User: The target is Synaptopodin 2-like protein.

Target sequence: MGIGDYVCVTIGGGAPWGFRLQGGKEHKQPLQVTKVRKKSKACRAGLCEGDELISINSKPCSELTHSEAMQLIDGSSETLQILIKR

Starting nanobody, numbered sequentially along the chain: EVQLLESGGGLVQAGDSLRLSCAASGRTSSILTMGWFRQAPGKEREFVAAIILVVNRIYYADSVKGRFTISRDNAKNTVYLQMNSLKPEDTAIYYCAALLPGPSIKLGEAGSYDYWGQGTQVTVSS

Structure prediction before any mutation:
Amino acid sequence: MGIGDYVCVTIGGGAPWGFRLQGGKEHKQPLQVTKVRKKSKACRAGLCEGDELISINSKPCSELTHSEAMQLIDGSSETLQILIKR
Amino acid sequence: EVQLLESGGGLVQAGDSLRLSCAASGRTSSILTMGWFRQAPGKEREFVAAIILVVNRIYYADSVKGRFTISRDNAKNTVYLQMNSLKPEDTAIYYCAALLPGPSIKLGEAGSYDYWGQGTQVTVSS
Repeated sequence: MGIGDYVCVTIGGGAPWGFRLQGGKEHKQPLQVTKVRKKSKACRAGLCEGDELISINSKPCSELTHSEAMQLIDGSSETLQILIKR
Repeated sequence: EVQLLESGGGLVQAGDSLRLSCAASGRTSSILTMGWFRQAPGKEREFVAAIILVVNRIYYADSVKGRFTISRDNAKNTVYLQMNSLKPEDTAIYYCAALLPGPSIKLGEAGSYDYWGQGTQVTVSS
């Protein structure tokens, strides 16, 4: 296993993106993908269940509550860029 | 369109310290990770340290952990490598590298990095 395995996923086409999250700052748990809808924009871009979100559009996820993360995701108009630890 | 310039290399004795700098210019807002690699004569380029800029998450090679510290200056697009307790086996050309977002990012692998500096020589005599 190499040092630091990451993926940067860019999802296009606007919301809805087709994935669900759990966790957040207020829960002291990492933001993680719990579900990716088949044939969704997120699925086609390569997002996977269990993926840990490190940043959303260059904003650190460790600083985001669950609702803040969802607001940032839903507020992205054309593209959503997510850094993921896998 | 990213340029990297290393500085701070030199000749020192075992046990000494050196601080390397890497100044990034150009399209620096696209940089995900800054890293340091080194290459001794006749050897492959090896990973030394990296920092994921958005989260300040840091990784070190086992051979330098506890002796080297990577850091950054948020205002200047500059990363540093503080090298303490230098040993003759640390002798190498030290390269700064920048990694852009992509679908397969392995911080310890030189092939993951998109831009490279020219390198700065560090020589540690016994």

Advisor: All structures and binding effects discussed here are predicted by computation, not measured in a laboratory.

User: What happens with I52N and L107F together?

Advisor: This mutant is predicted to bind much more weakly. In the starting design, the binder's I52 in CDR2 and L107 in CDR3 both rest against target Y6, and L107 also forms backbone hydrogen bonds with target I3 and G4. The mutant has no reliable modelled position, so its new contacts are unknown. A polar asparagine or a bulky phenylalanine could each upset the fit around Y6. Neither is kept.

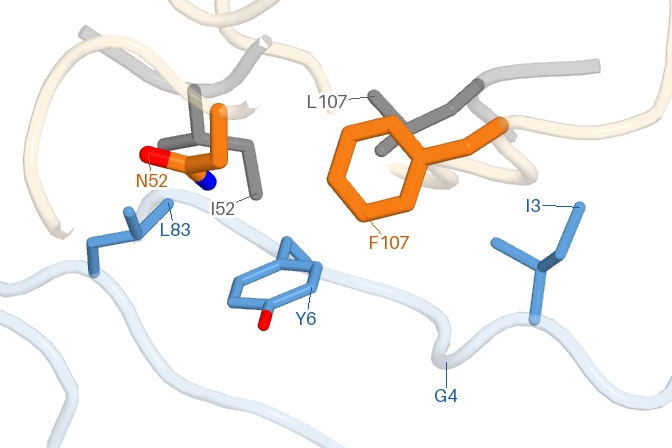
I52N and L107F near target I3, G4, Y6 and L83, with old side chains gray, new ones orange and target residues blue. These views use one predicted model apiece and draw its polar contacts as dashes; only those that persist from model to model count as bonds in the text.

User: What about L32V with V54Y?

Advisor: The modelled interaction gets far weaker. The binder's L32 in CDR1 normally meets target L83, while V54 in CDR2 lies against the target's S55, S58 and P60. Valine may be too short at 32, or tyrosine too large at 54, but the mutant cannot be placed with confidence. The starting design stays.

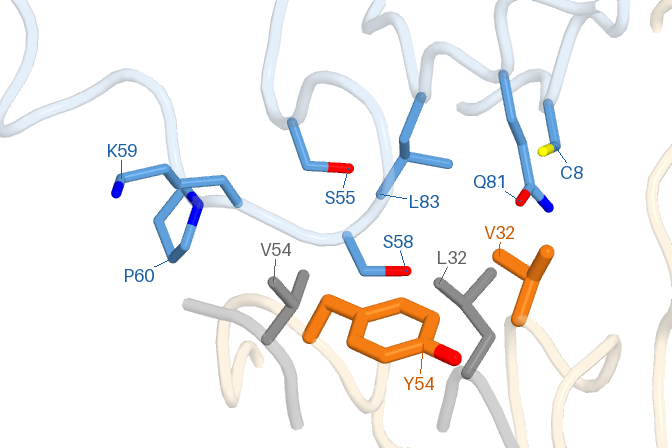
L32V and V54Y beside target S55, S58, P60 and L83.

User: How do S104R and G108L fare in CDR3?

Advisor: The pair is predicted to bind more tightly, and this becomes the best design so far. The contacts do not explain why. Before and after, binder position 104 only grazes target Y6 and position 108 only grazes target I3, while the binder's framework F47 loses its contact with I3. Leucine may offer I3 a better nonpolar neighbour, but neither mutation can be credited alone.

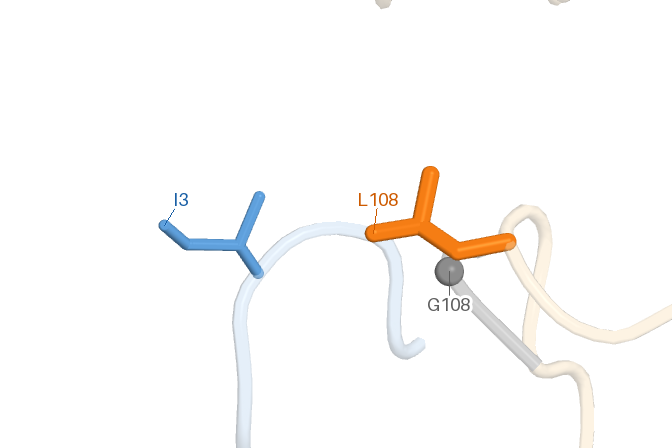
G108L next to target I3.

User: And adding L32Y and P103T?

Advisor: That mutant is expected to be a much weaker binder, and both mutations are dropped. The binder's L32 sits against target L83, and P103 in CDR3 skims target Y6, V7 and C8. No dependable structure emerges for the mutant. Tyrosine might crowd L83, or losing proline might loosen the loop.

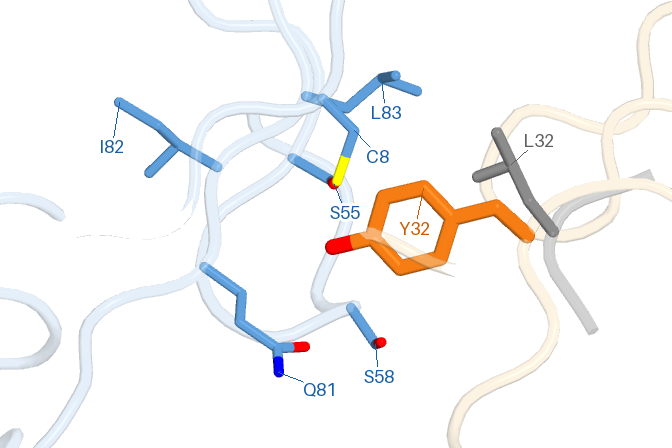
L32Y among target C8, S55, S58, Q81, I82 and L83.

User: What does I105F do by itself?

Advisor: It is predicted to be severely damaging and is not kept. The binder's I105 in CDR3 lies against target Y6 and shares a backbone hydrogen bond with it. With phenylalanine, the model finds no convincing arrangement. Both side chains are hydrophobic, so shape probably matters: the ring may not fit while the two backbones stay close.

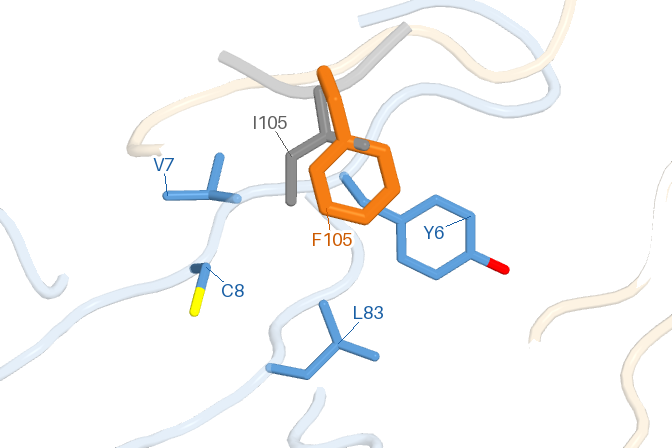
I105F beside target Y6, V7, C8 and L83.

User: What about I52G with Y59N?

Advisor: Predicted binding is far weaker, so the best design so far is unchanged. In CDR2, the binder's I52 touches target Y6, while Y59 covers target I3, G4 and Y6 and hydrogen bonds to Y6. The mutant's placement is uncertain, but both replacements are smaller and plausibly leave Y6 with too little support.

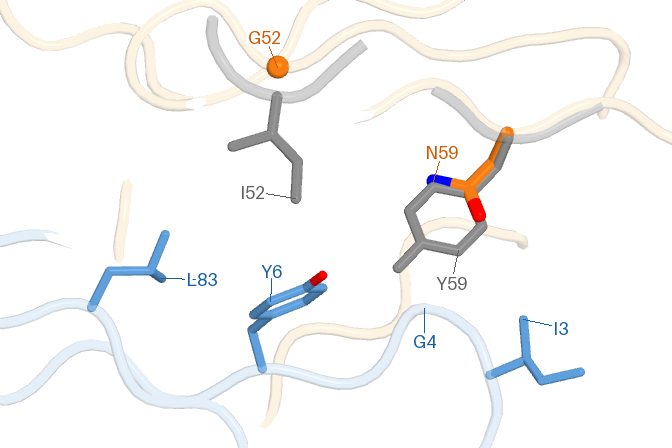
I52G and Y59N laid onto the earlier design's pose, near target I3, G4, Y6 and L83.

User: How does V54D turn out?

Advisor: The modelled interaction gets stronger, and this is now the best design so far. The binder's valine made only packing contacts with target S55, S58 and P60. Aspartate stays against S58 and adds a hydrogen bond to it, while the binder's R57 gains contact with target I54. A short hydrogen-bond acceptor seems to suit this serine-rich patch better than a nonpolar group.

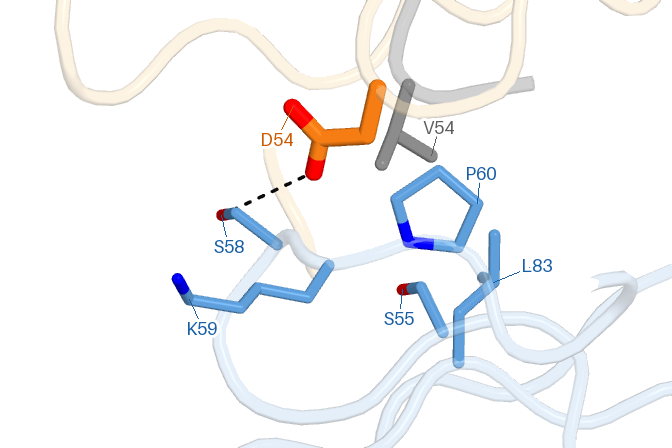
V54D near target S55, S58, K59, P60 and L83.

User: What about I52L?

Advisor: It is predicted to be tolerated, with no clear gain, so I52 stays. Leucine preserves the contact with target Y6 and also reaches target L83. The binder's D54 picks up a hydrogen bond to target S55, but its R57 loses contact with target I54. A similarly sized aliphatic side chain apparently does the same job here.

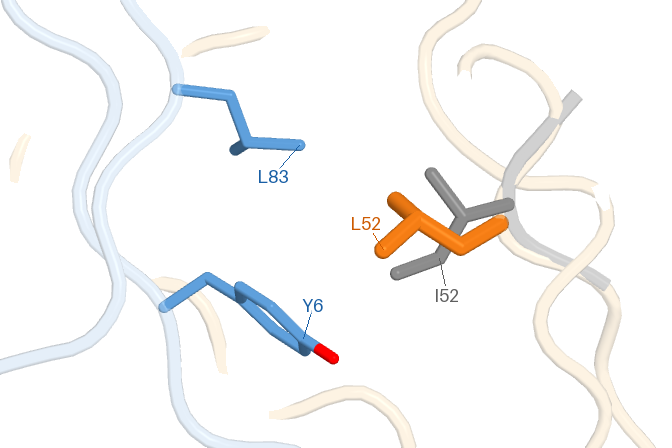
I52L with target Y6 and L83.

User: And G102I?

Advisor: Predicted binding stays about the same, and the mutation is not carried forward. The binder's G102 in CDR3 forms a backbone hydrogen bond with target C8. Isoleucine only brushes C8, but neighbouring P103 takes over the bond, and the binder's I105 loses contact with target V7. That handover may be why the loop can do without glycine.

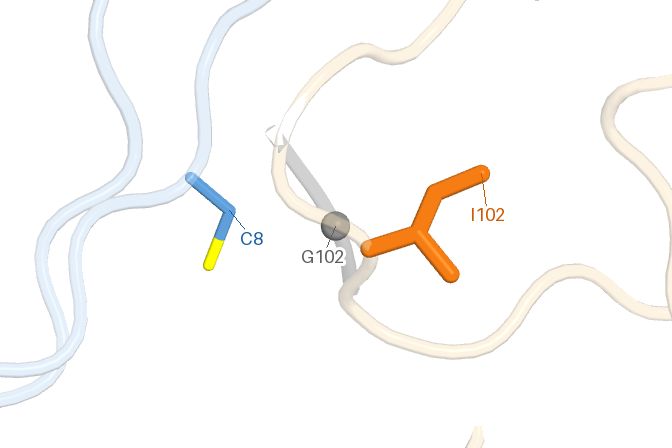
G102I next to target C8.

User: What happens with Y59M and P101I?

Advisor: This mutant is expected to be a far weaker binder and is set aside. Methionine still meets target I3 and G4 but loses tyrosine's packing and hydrogen bond with target Y6. In CDR3, isoleucine makes only glancing contact with target C8 and Q81, where proline sat snugly. The binder's D54 also lets go of target S58. New contacts, including a salt bridge from binder R57 to target E52, apparently do not compensate.

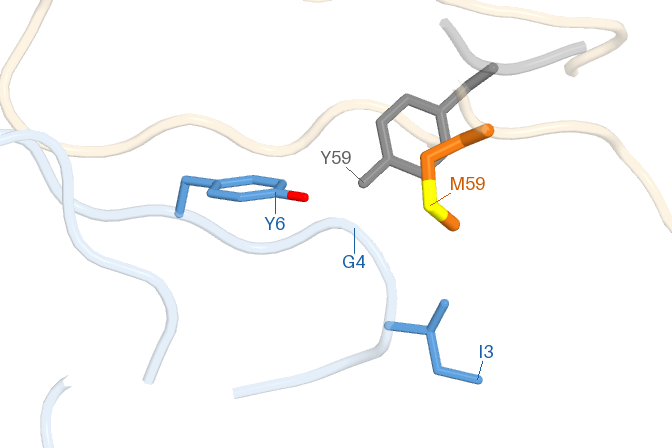
Y59M beside target I3, G4 and Y6.

User: What if Y59M is paired with G102Y?

Advisor: The modelled interaction gets much weaker, and neither mutation is kept. Methionine again gives up the contacts with target Y6, although the binder's R57 moves against that residue. Tyrosine at 102 hardly reaches target C8, and the backbone bond passes to binder P103. Since G102I made the same handover harmlessly, losing Y59 is the likelier cause, though it is not isolated.

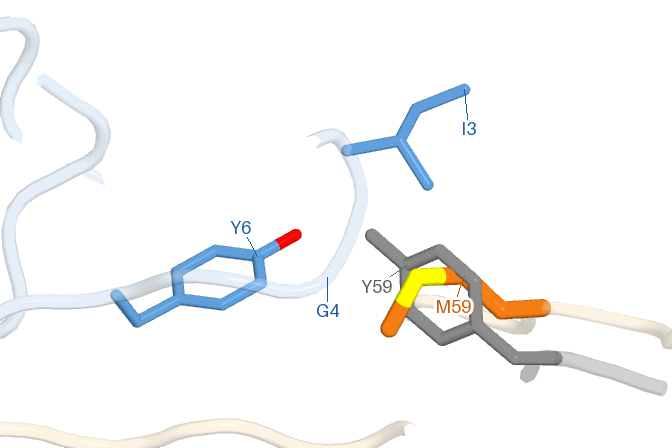
Y59M, from the mutant also carrying G102Y, near target I3, G4 and Y6.

User: And Y59L with P101I?

Advisor: It is predicted to bind more weakly, so it is dropped too. Of tyrosine's partners, leucine retains only target I3, and the binder's I101 just skims target C8 and Q81. The hydrogen bonds from binder D54 to target S58 and from binder G102 to target C8 disappear, while the salt bridge between binder R57 and target E52 appears again. The setback is smaller than for Y59M with P101I, which the contacts do not explain.

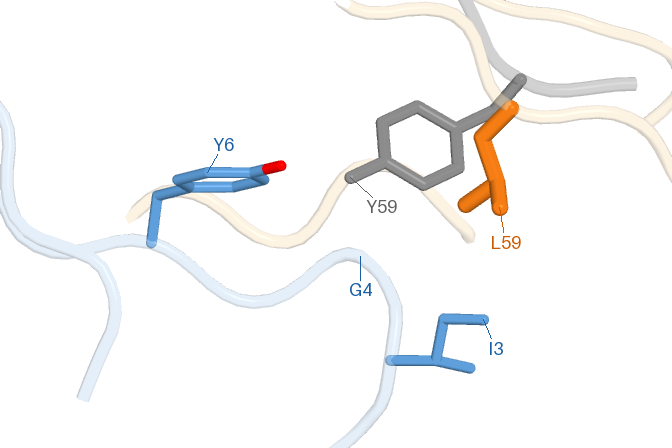
Y59L beside target I3, G4 and Y6.

User: How about P101S and I105K?

Advisor: Together they are predicted to be highly damaging and are not retained. The binder's P101 normally rests on target C8 and Q81, and I105 lies along target Y6, V7 and C8. There is no trustworthy model of the new contacts. Serine could make CDR3 floppier, and lysine would bring a charge to a largely nonpolar stretch of target strand.

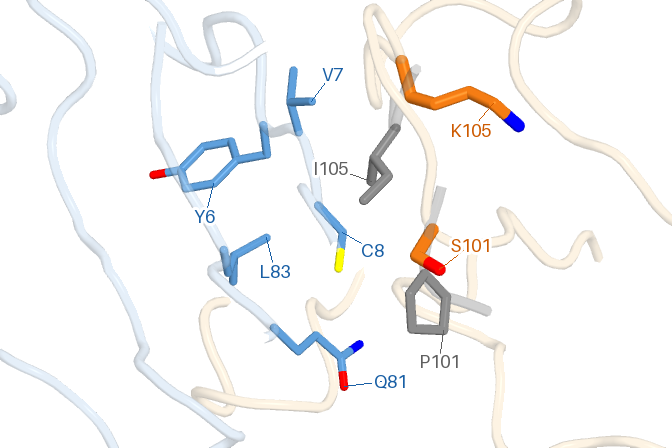
P101S and I105K along target Y6, V7, C8, Q81 and L83.

User: What do D54E and R57Y do?

Advisor: Expected binding falls sharply, and the best design so far stands. In CDR2, the binder's D54 hydrogen bonds to target S58, while R57 hydrogen bonds to target Y6 and leans on target I54. The mutant's position is unresolved. Glutamate may overshoot the serine, or tyrosine may lack arginine's flexible reach.

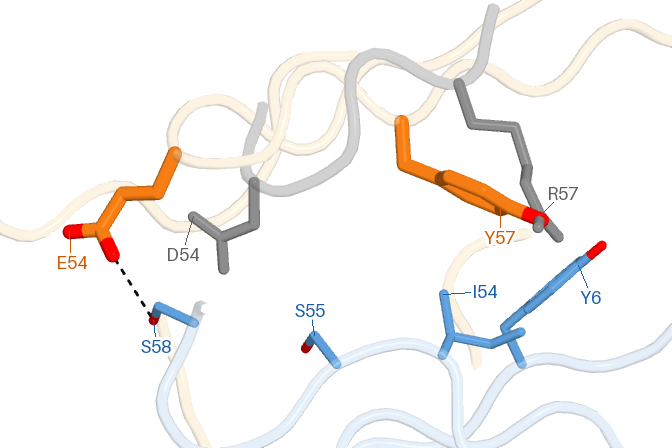
D54E and R57Y near target Y6, I54, S55 and S58.

User: What about I52K alone?

Advisor: The mutant is predicted to bind much more weakly, so isoleucine remains. Its contact with target Y6 gives way to a complex that cannot be modelled with confidence. With leucine tolerated here, the likely problem is putting a long, charged side chain into the hydrophobic space by target Y6 and L83.

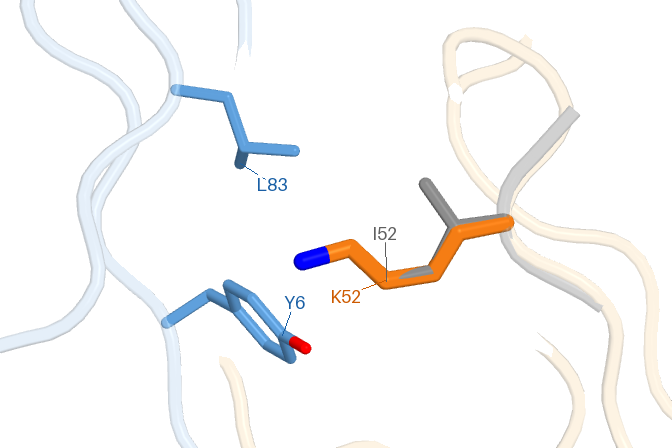
I52K laid onto the earlier design's pose, near target Y6 and L83.

User: And D54I?

Advisor: A weaker binder is expected, and D54 stays. Isoleucine touches target S58 and P60 but cannot make aspartate's hydrogen bond to S58. Binder R57 also loses target I54, and binder I105 loses target V7. Aspartate outperforms both valine and isoleucine in the predictions, which suggests that the hydrogen bond is worth more than nonpolar packing here.

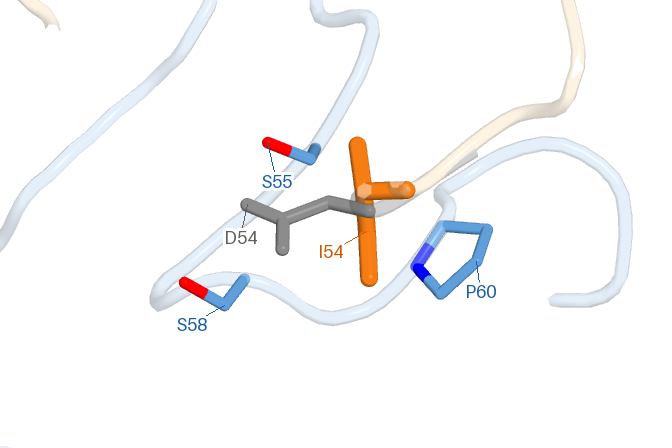
D54I beside target S55, S58 and P60.

User: What happens with T33A and G102R?

Advisor: The pair is predicted to be advantageous and becomes the best design so far. Binder position 33 in CDR1 has no lasting target contact either way. R102 only grazes target C8, and the backbone bond again passes to P103. The binder's I52 gains target L83 and R57 settles against target Y6, while P101 loses target C8 and I105 loses target V7. The benefit may be indirect, and cannot be assigned to either mutation.

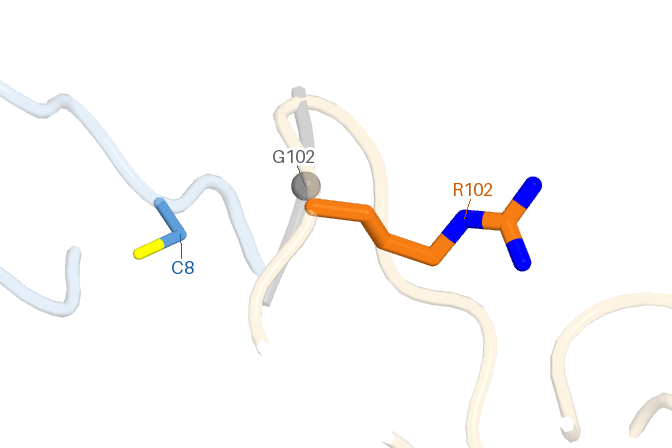
G102R next to target C8.

User: Which design is best overall?

Advisor: The one carrying T33A, V54D, G102R, S104R and G108L. It is predicted to bind far more tightly than the starting design, with a confidently modelled interface.

Final sequence: EVQLLESGGGLVQAGDSLRLSCAASGRTSSILAMGWFRQAPGKEREFVAAIILDVNRIYYADSVKGRFTISRDNAKNTVYLQMNSLKPEDTAIYYCAALLPRPRIKLLEAGSYDYWGQGTQVTVSS

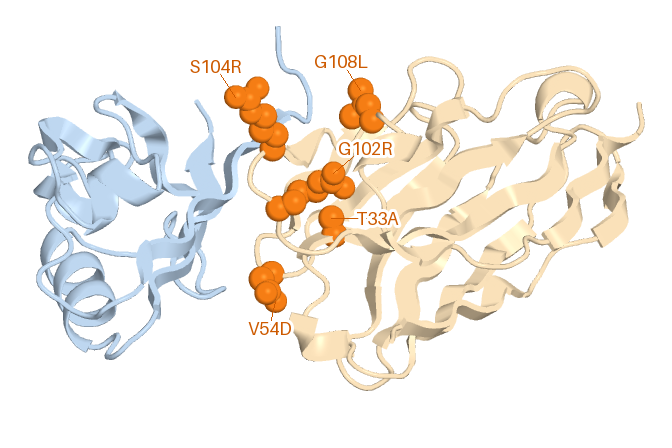
The final complex, with the target pale blue, the binder pale orange and side chains that differ from the start as orange spheres.

User: What does this target want from a binder?

Advisor: The predictions favor surrounding target Y6 with binder I52, R57, Y59, I105 and L107. That means an aliphatic residue at 52, either isoleucine or leucine, with arginine at 57 and tyrosine at 59 supplying hydrogen bonds. CDR3 follows the target backbone, with P103, I105 and L107 bonding to target C8, Y6 and G4, while binder K106 forms a salt bridge with target D5.

At the edges, they favor aspartate at binder position 54, facing target S58. The best design also places nonpolar L32, V55, P101 and L108 against target L83, P60, Q81 and I3, respectively. Binder position 102 has room for variation.

They argue against lysine at 52, phenylalanine at 105 and a return to valine or isoleucine at 54. Replacing binder L32, R57, Y59, P101 or L107 also looks risky, although that evidence comes only from paired mutations.